Minibinder design against a helical site on glutamyl-tRNA amidotransferase

The site on this glutamyl-tRNA amidotransferase from Candidatus Cloacimonadota posed a problem of mixed chemistry. Its helices displayed leucine, alanine and tyrosine among acidic and basic side chains, so a binder had to cover nonpolar surface while leaving nearby charges either paired or exposed to water. All structures and outcomes described here came from computational prediction, and binding was never measured.

The target sequence, possibly a single domain of the protein: MMINRISEDIKKALKNKEKDRLLVLRSLKSALKNREIELGRELSEEESIALFQSQVKKRQQAIELYVRGNRPELAEQEKKEIKIIESYLPKPLSPDEMEKEAEKVIAELEAKTMKDMGKVMKTLTAKLGSRADGKILSGIVRNKLSG

The starting minibinder, 70 residues long: SPERAEFVIQAARVIASLYPDMPGSPPEVRRARERLARIAGISPEELDERLSPREQRRYPVILRRLEALQ

Co-folded model of the target and the binder:
């Protein structure tokens, strides 16, 4: 369970005096606990992954803010924190892996034209979640359905 | 400048959302409030008006993040 991994890693970061890492890990544990309270149950592994991915997206938004504000040093700090969070996430699919999954779903749905794009993307998004870049995936599907 | 104030407000909202478990004590909040207002170039009252009470309680962590690289 993700929350147990985070709690153990907090203990290690505290023992090793890793202040920056500890700050990130405590924020992740708080987000997990808050979500469990909202739901009234423990999170699944998939739900914990989705929560961590939202934490990455928030930091990516912070990076854009800091770059526009001419504060690139703040953006670099966020990039370091993103790397810590990403160490808990499964590897994203490569374009080749996404293409193979797209081919499978297109075949399963007997999709042939762009009219089928919506149902193909719905099925792929449900199957792959955030492991697939939606822009890359949609480009792959569009290419296969238009010719 | 209006650009500096907007940057600080937007940064405060993002930072508060990232560190929900780090509220400051009342004296820490008051001190951070004054410093953040100076950074933003606005009054402390205007800073408070732009942010929620939850965000205000996180003024110390917001300040620490914005000052860490000065």
């Amino acid at each position: 369970m993700m929350i147990n991994r985070i709690s153990e890693d907090i203990k290690k970061a505290l023992k090793n005096k890793e202040k920056d890492r500890l700050l990130v890990l405590r924020s992740l544990k708080s987000a997990l606990k808050n979500r469990e309270i909202e739901l009234g149950r423990e999170l699944s592994e998939e739900e914990s992954i989705a929560l961590f991915q939202s934490q990455v997206k928030k930091r990516q938004q912070a990076i854009e803010l800091y770059v526009r504000g001419n504060r690139p040093e703040l953006a670099e700090q966020e990039k370091k924190e993103i790397k810590i969070i990403e160490s808990y996430l499964p590897k994203p699919l490569s374009p080749d892996e996404m293409e193979k999954e797209a081919e499978k779903v297109i075949a399963e749905l007997e999709a042939k034209t762009m009219k089928d794009m919506g149902k193909v993307m719905k099925t792929l998004t449900a199957k792959l979640g955030s492991r697939a870049d939606g822009k890359i995936l949609s480009g792959i599907v569009r290419n296969k359905l238009s010719g | 400048s209006p650009e500096r104030a907007e940057f600080v407000i937007q940064a405060a909202r993002v930072i508060a959302s990232l560190y929900p478990d780090m509220p400051g004590s009342p004296p820490e909040v008051r001190r951070a409030r004054e410093r953040l207002a100076r950074i933003a170039g606005i009054s402390p009252e205007e800073l408070d008006e732009r942010l929620s009470p939850r965000e205000q309680r996180r003024y110390p962590v917001i300040l620490r993040r914005l000052e860490a690289l000065q």

Each mutant was made from the working design, meaning the best design up to that point, and was compared with it.

L69G, in the binder's C-terminal tail, scored far above the starting design. Leu69 had rested against target Glu73 and Leu74, whereas glycine only grazed them, and elsewhere binder Asp21 gained a hydrogen bond to target Asn34. Removing the side chain, or freeing the backbone, may have let the rest of the binder settle more favorably. L69G entered the working design.

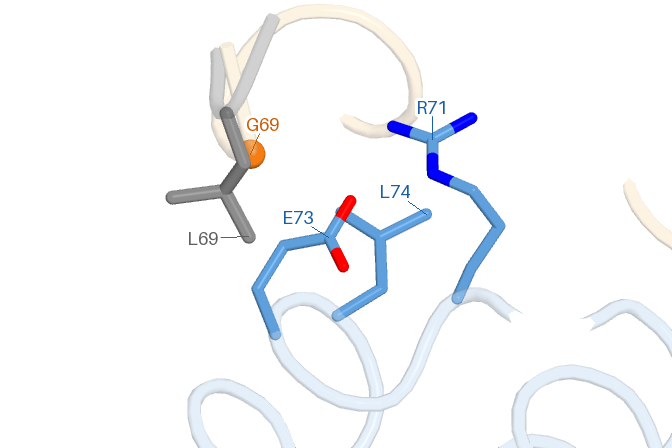
L69G beside target Arg71, Glu73 and Leu74, with the old side chain in gray, the new residue in orange and the target's residues in blue. In every panel, a dashed line is a polar contact in that particular model; a bond that most other predictions lack is treated as absent in the text.

F7W, in the binder's first helix, scored about level with the working design and was not kept. Phe7 lay against target Leu65, Tyr66, Gly69 and Arg71. Tryptophan covered the same patch and added a hydrogen bond to the backbone of target Leu65. The patch apparently had room for a larger aromatic ring, but the extra bond brought no evident advantage.

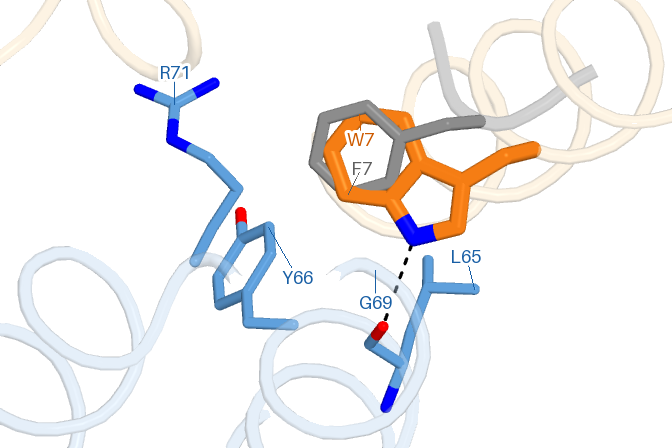
F7W with target Leu65, Tyr66, Gly69 and Arg71.

R65F, in the binder's fourth helix, produced a large predicted loss. Arg65 had formed salt bridges with target Glu78 and Glu81, despite lying near the like charge of target Arg59. With phenylalanine, the binder could not be placed reliably. A neutral ring cannot pair with carboxylates, so the missing charge was a likely cause.

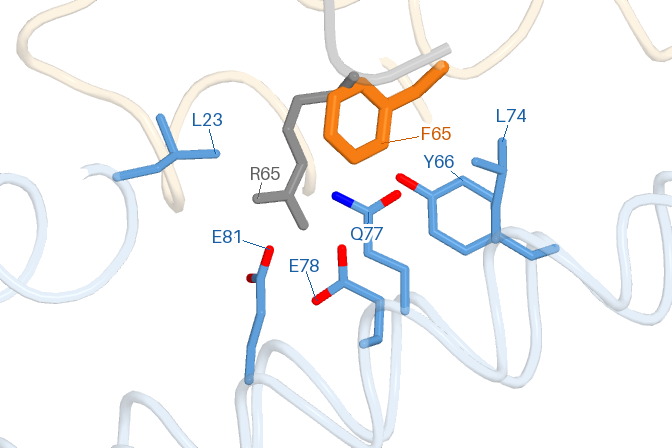
R65F among target Leu23, Tyr66, Leu74, Gln77, Glu78 and Glu81.

F7E was strongly disfavored by the calculation. It replaced the binder's ring on target Leu65 and Tyr66 with a carboxylate, and no dependable binding geometry emerged. Although target Arg71 offered a possible charge partner, glutamate was probably too polar and too narrow to cover this patch.

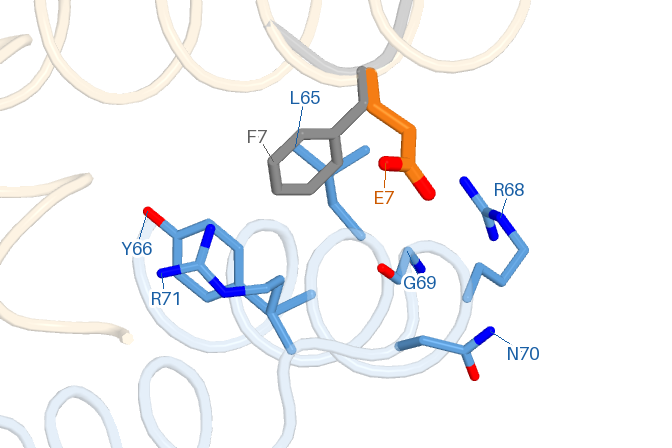
F7E laid onto the earlier design's pose, near target Leu65, Tyr66, Arg68 and Arg71.

D21I, in the loop after the binder's first helix, made no appreciable difference to the prediction and was set aside. Asp21 had touched target Ser30 and Asn34, hydrogen bonding to the latter, while isoleucine retained only the contact with Ser30. The bond that had appeared with L69G therefore seemed dispensable, and was unlikely to explain that gain alone.

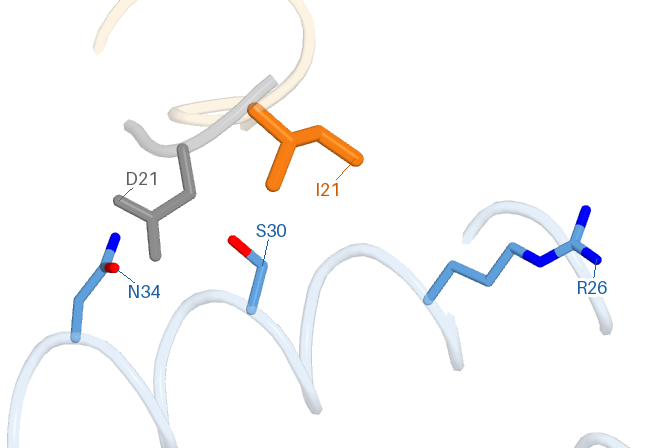
D21I next to target Arg26, Ser30 and Asn34.

Q10V in the first helix, combined with R65L and L66M in the fourth, scored far below the working design. Binder Gln10 had contacted target Leu65, binder Arg65 had paired with the target glutamates, and binder Leu66 had made a backbone hydrogen bond to target Arg71. The mutant's placement was too uncertain to assign new contacts. Losing the arginine could have sufficed, given R65F, but the mutations were not separated.

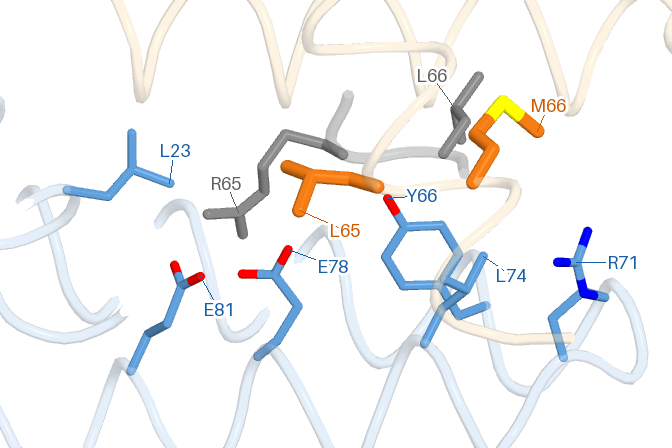
R65L and L66M with target Tyr66, Arg71, Leu74, Glu78 and Glu81.

R65Y gave a large predicted loss. The tyrosine leaned on target Leu23 and Glu81 and hydrogen bonded to that glutamate, but the salt bridges were gone. Binder Tyr19 also gained a hydrogen bond to target Arg59, and binder Arg64 came against target Leu23. These new contacts apparently could not substitute for a positive charge beside the acidic pair.

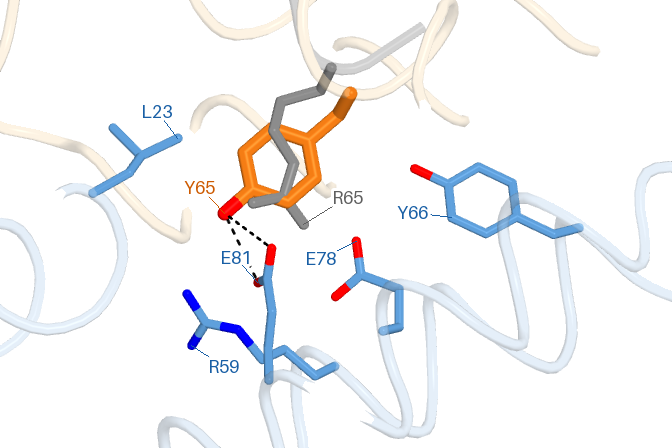
R65Y alongside target Leu23, Arg59, Tyr66, Glu78 and Glu81.

R65G was heavily disfavored by the calculation. Glycine gave up the salt bridges to target Glu78 and Glu81 and merely brushed target Leu74. Because deleting the side chain was costly too, crowding by aromatic rings could not be the whole explanation at this position. The common factor was the loss of arginine's charge and reach.

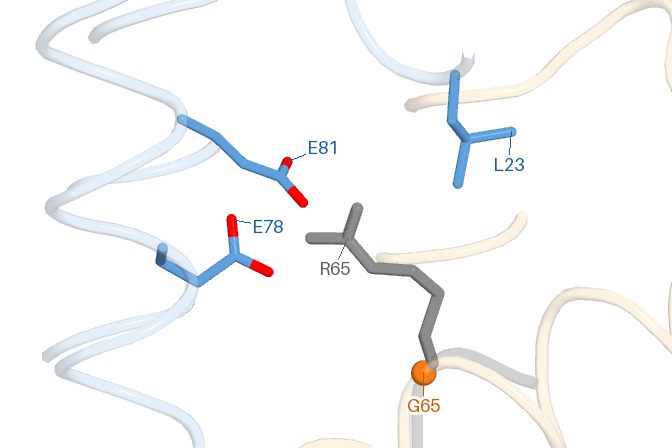
R65G with target Leu23, Glu78 and Glu81.

A68R, at the end of the binder's fourth helix, scored on a par with the working design and was not adopted. Alanine had made no consistent contact, whereas arginine formed a salt bridge with target Asp20 and lay against target Gln77. A peripheral ion pair may only repay the cost of shedding water and ordering a long side chain.

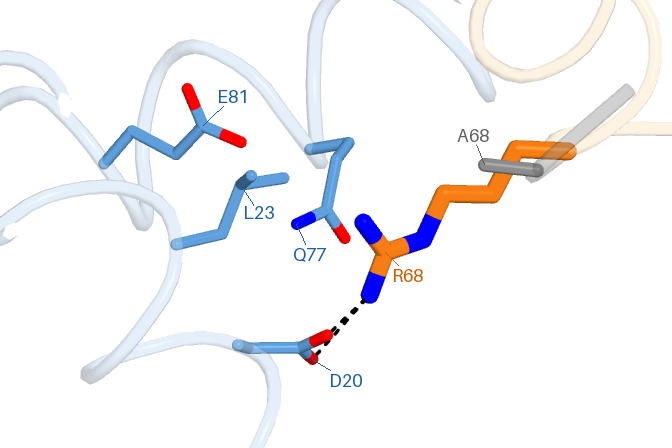
A68R near target Asp20, Leu23, Gln77 and Glu81.

F7T scored far below the working design. The binder's ring contacts with target Leu65, Tyr66, Gly69 and Arg71 gave way to an unresolved binding mode. Threonine is short, polar and branched close to the backbone, so it probably could not span the patch. Its lack of charge suggested that the F7E result involved more than an unwelcome carboxylate.

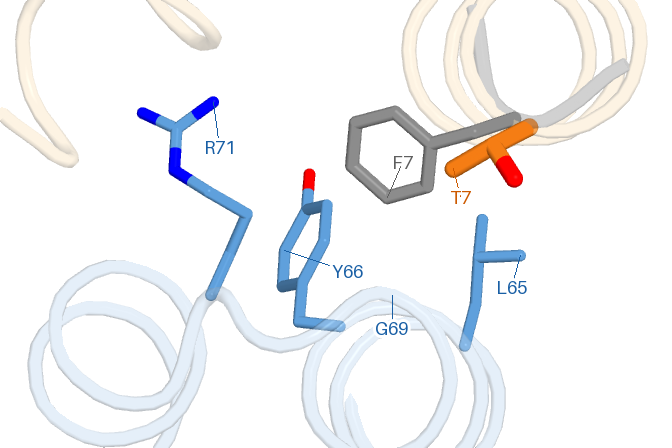
F7T superimposed on the earlier design's pose, with target Leu65, Tyr66, Gly69 and Arg71.

R64E, in the binder's fourth helix, left the prediction essentially unchanged and was not retained. Arg64 had only skimmed target Leu23, and glutamate found no lasting partner. Tolerance of a charge reversal right beside binder Arg65 suggested that the target responded to a precisely placed charge more than to the helix's overall charge.

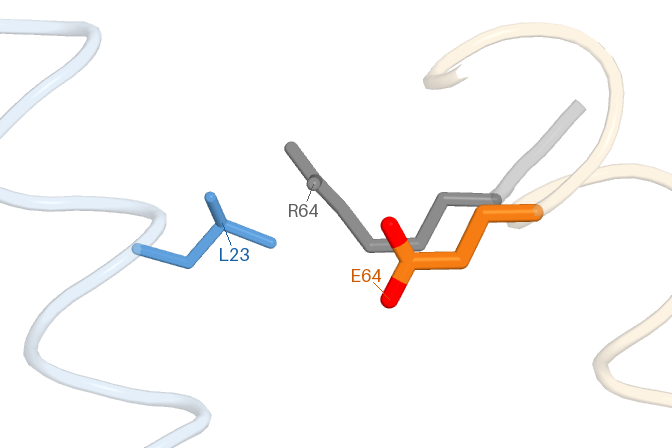
R64E beside target Leu23.

G69I, in the binder's tail, brought a predicted loss. Glycine had made glancing contact with target Glu73 and Leu74, and isoleucine held no stable contact at all, so the contacts explained little. With both leucine and isoleucine scoring below glycine, a small or flexible residue seemed to suit this position.

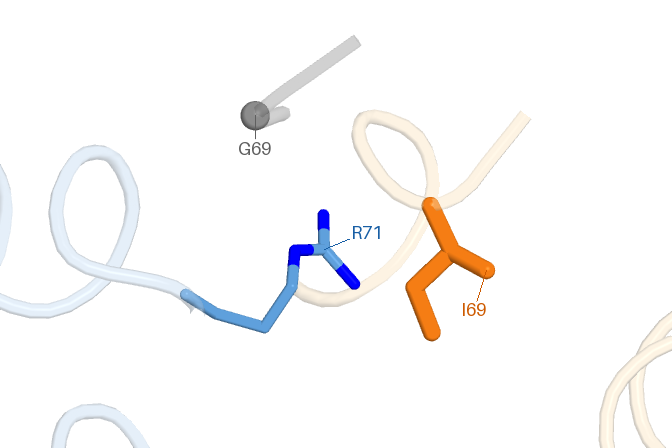
G69I near target Arg71, with the old binder laid onto the new pose.

A11F, in the binder's first helix, was strongly disfavored by the calculation. Alanine had sat just within reach of target Leu65 and Tyr66, while phenylalanine pressed against target Tyr66 and Leu74. The added packing did not account for the loss. One possibility was that a bulky ring, a helical turn from binder Phe7, kept the helix from seating closely.

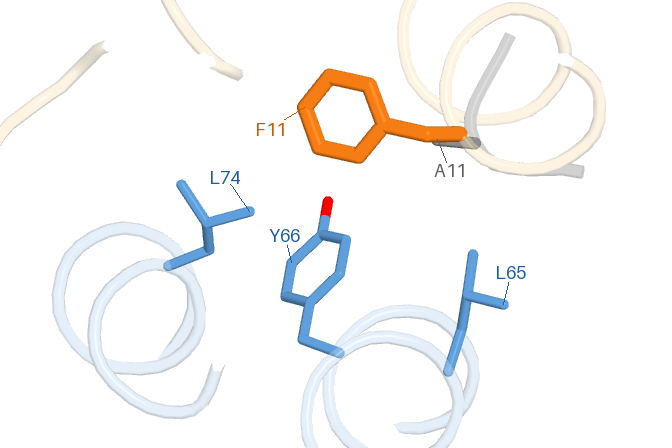
A11F with target Leu65, Tyr66 and Leu74.

V14L in the first helix, together with R64L and L66A in the fourth, led to a large predicted loss. Binder Val14 had fitted against target Ala62, binder Arg64 had grazed target Leu23, and binder Leu66 had made its backbone bond to target Arg71. No trustworthy arrangement was found for the mutant. Leucine may have crowded target Ala62, or alanine may have weakened the fourth helix's support, but no single mutation could be blamed.

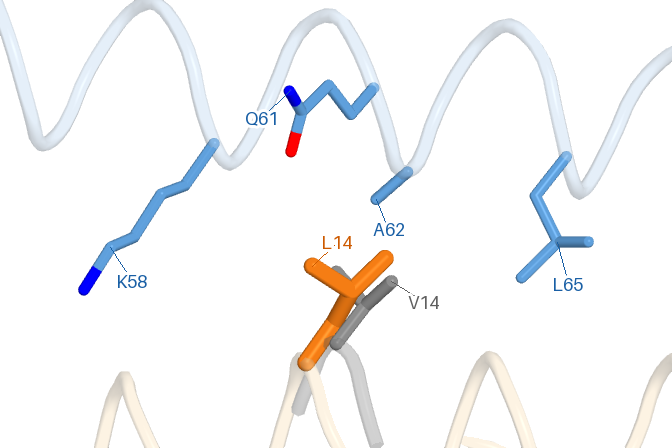
V14L among target Lys58, Gln61, Ala62 and Leu65.

Q10A, in the binder's first helix, was neither favored nor disfavored, and glutamine stayed. Alanine maintained the contact that Gln10 had made with target Leu65. That interaction probably relied on the part of the side chain nearest the backbone, with little help from the amide.

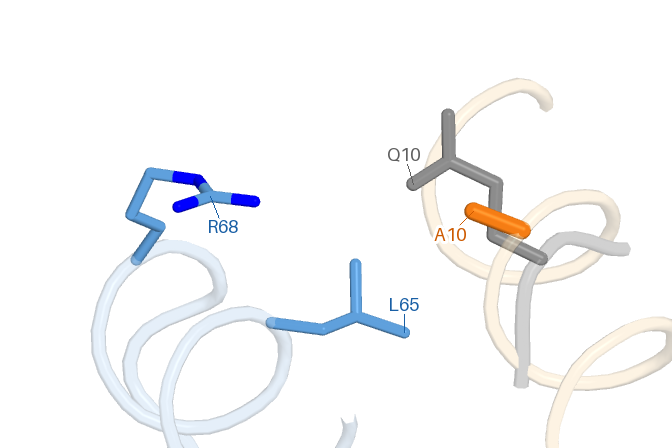
Q10A next to target Leu65 and Arg68.

Y19H, in the loop after the binder's first helix, scored above the working design. Tyrosine had lain against target Leu23 and Ser27, whereas histidine only lightly touched target Ser27 and Arg59. Binder Asp21 also lost its hydrogen bond to target Asn34. These sparser contacts did not explain the gain, although a smaller polar ring may have been easier to accommodate. Y19H joined L69G in the working design.

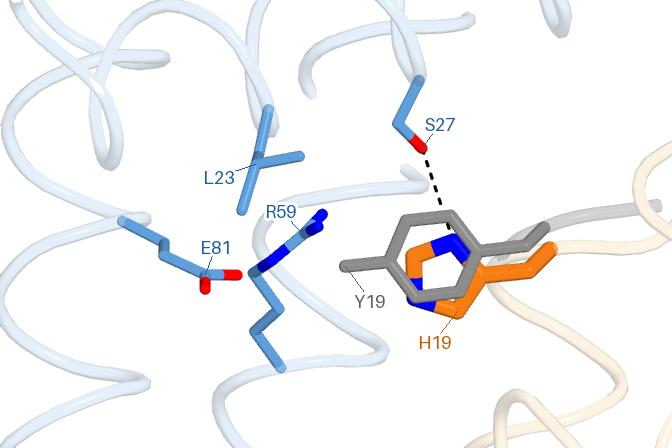
Y19H with target Leu23, Ser27, Arg59 and Glu81.

F7M resulted in a large predicted loss. Without the ring against target Leu65, Tyr66, Gly69 and Arg71, the binder's position again became uncertain. Methionine is nonpolar and fairly large, so hydrophobicity alone appeared insufficient. Of the replacements tried, only tryptophan had matched phenylalanine, which pointed to a need for a flat, rigid aromatic face.

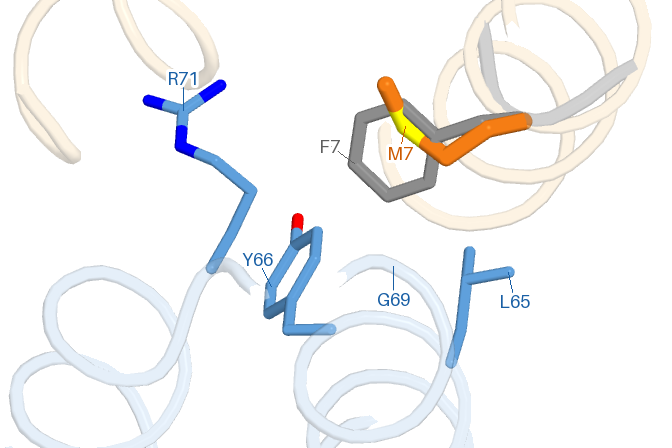
F7M placed on the earlier design's pose, beside target Leu65, Tyr66, Gly69 and Arg71.

M22F, in the same binder loop as His19, scored about the same as the working design and was not taken up. Methionine had no persistent target contact at this stage, and phenylalanine scarcely reached target Ser27. Neither side chain seemed engaged enough for the exchange to matter.

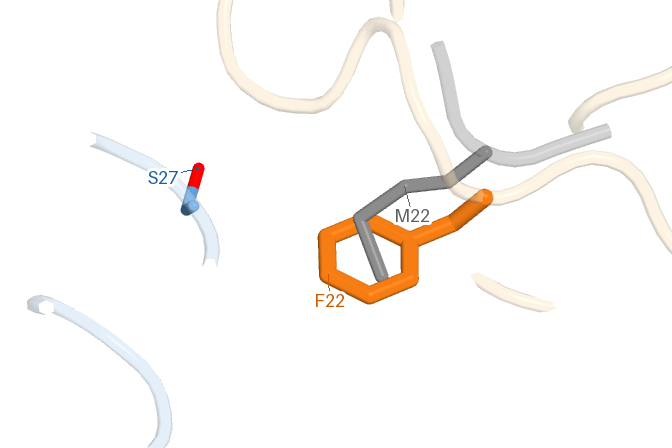
M22F near target Ser27.

S17Q and L18I at the end of the binder's first helix, combined with M22F in the loop, gave a predicted gain. Binder Gln17 lay along target Lys58, which serine had hardly reached. Binder Ile18 kept leucine's packing against target Lys58 and Arg59 and added a backbone hydrogen bond to target Gln55, while binder Phe22 just brushed target Asn34. Lysine and arginine have long nonpolar stems, and fuller contact along them may have helped. Since M22F alone had been neutral, the helix mutations were the likelier source, though neither was tested alone and a joint effect remained possible. All three were carried forward.

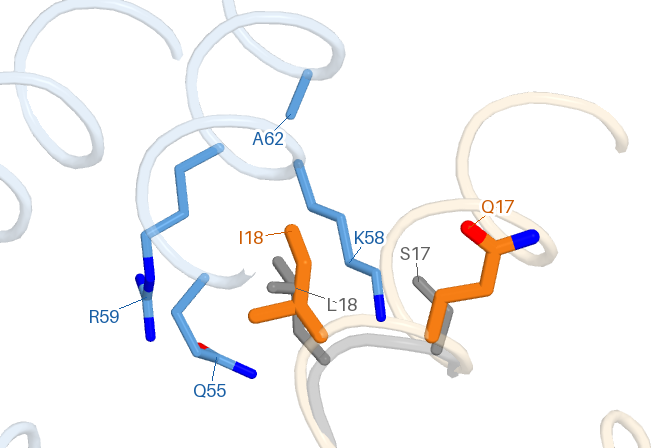
L18I and S17Q with target Gln55, Lys58, Arg59 and Ala62.

The best design overall carried S17Q, L18I, Y19H, M22F and L69G. It scored far above the starting design, and its interface was predicted with confidence.

Its sequence: SPERAEFVIQAARVIAQIHPDFPGSPPEVRRARERLARIAGISPEELDERLSPREQRRYPVILRRLEAGQ

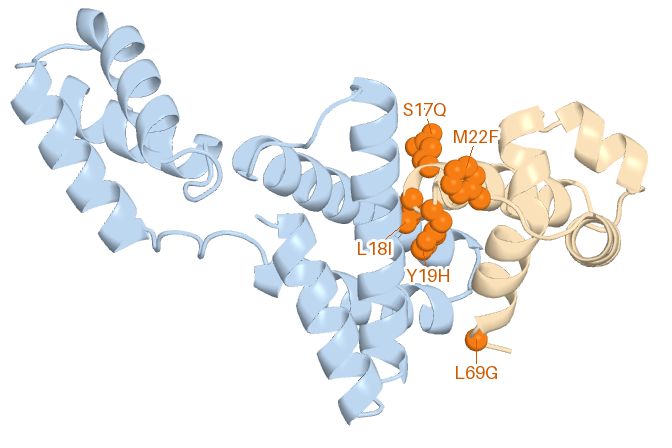
The whole final complex, with the target in pale blue, the binder in pale orange and the side chains that differ from the start as orange spheres.

The predictions favored a binder built on an aromatic anchor and a charged anchor. Binder position 7 needed phenylalanine or tryptophan against target Leu65, Tyr66, Gly69 and Arg71. Binder position 65 needed arginine facing target Glu78 and Glu81, although no other basic residue was tried there. Around them, binder Val14 met target Ala62 and binder Leu66 made a backbone hydrogen bond to target Arg71, but neither was mutated alone. Glutamine and alanine served about equally at binder position 10.

Farther along the site, the favored combination placed binder Gln17 and Ile18 against target Lys58, with the isoleucine also reaching target Gln55 and Arg59. The adjoining loop presented polar groups to a polar surface. In the final model, binder His19 hydrogen bonded to target Ser27, binder Asp21 to target Ser30, and the backbone of binder Pro20 to target Asn34.

The calculation disfavored nonaromatic residues at binder position 7, neutral residues at 65, and added bulk at 11 and 69, where alanine and glycine were preferred. It was largely indifferent to the single mutations at binder positions 21, 22, 64 and 68, even one that added a salt bridge. Overall, the predictions favored preserving both anchors, keeping binder positions 11 and 69 small, and refining the fit where the first helix ran into its loop.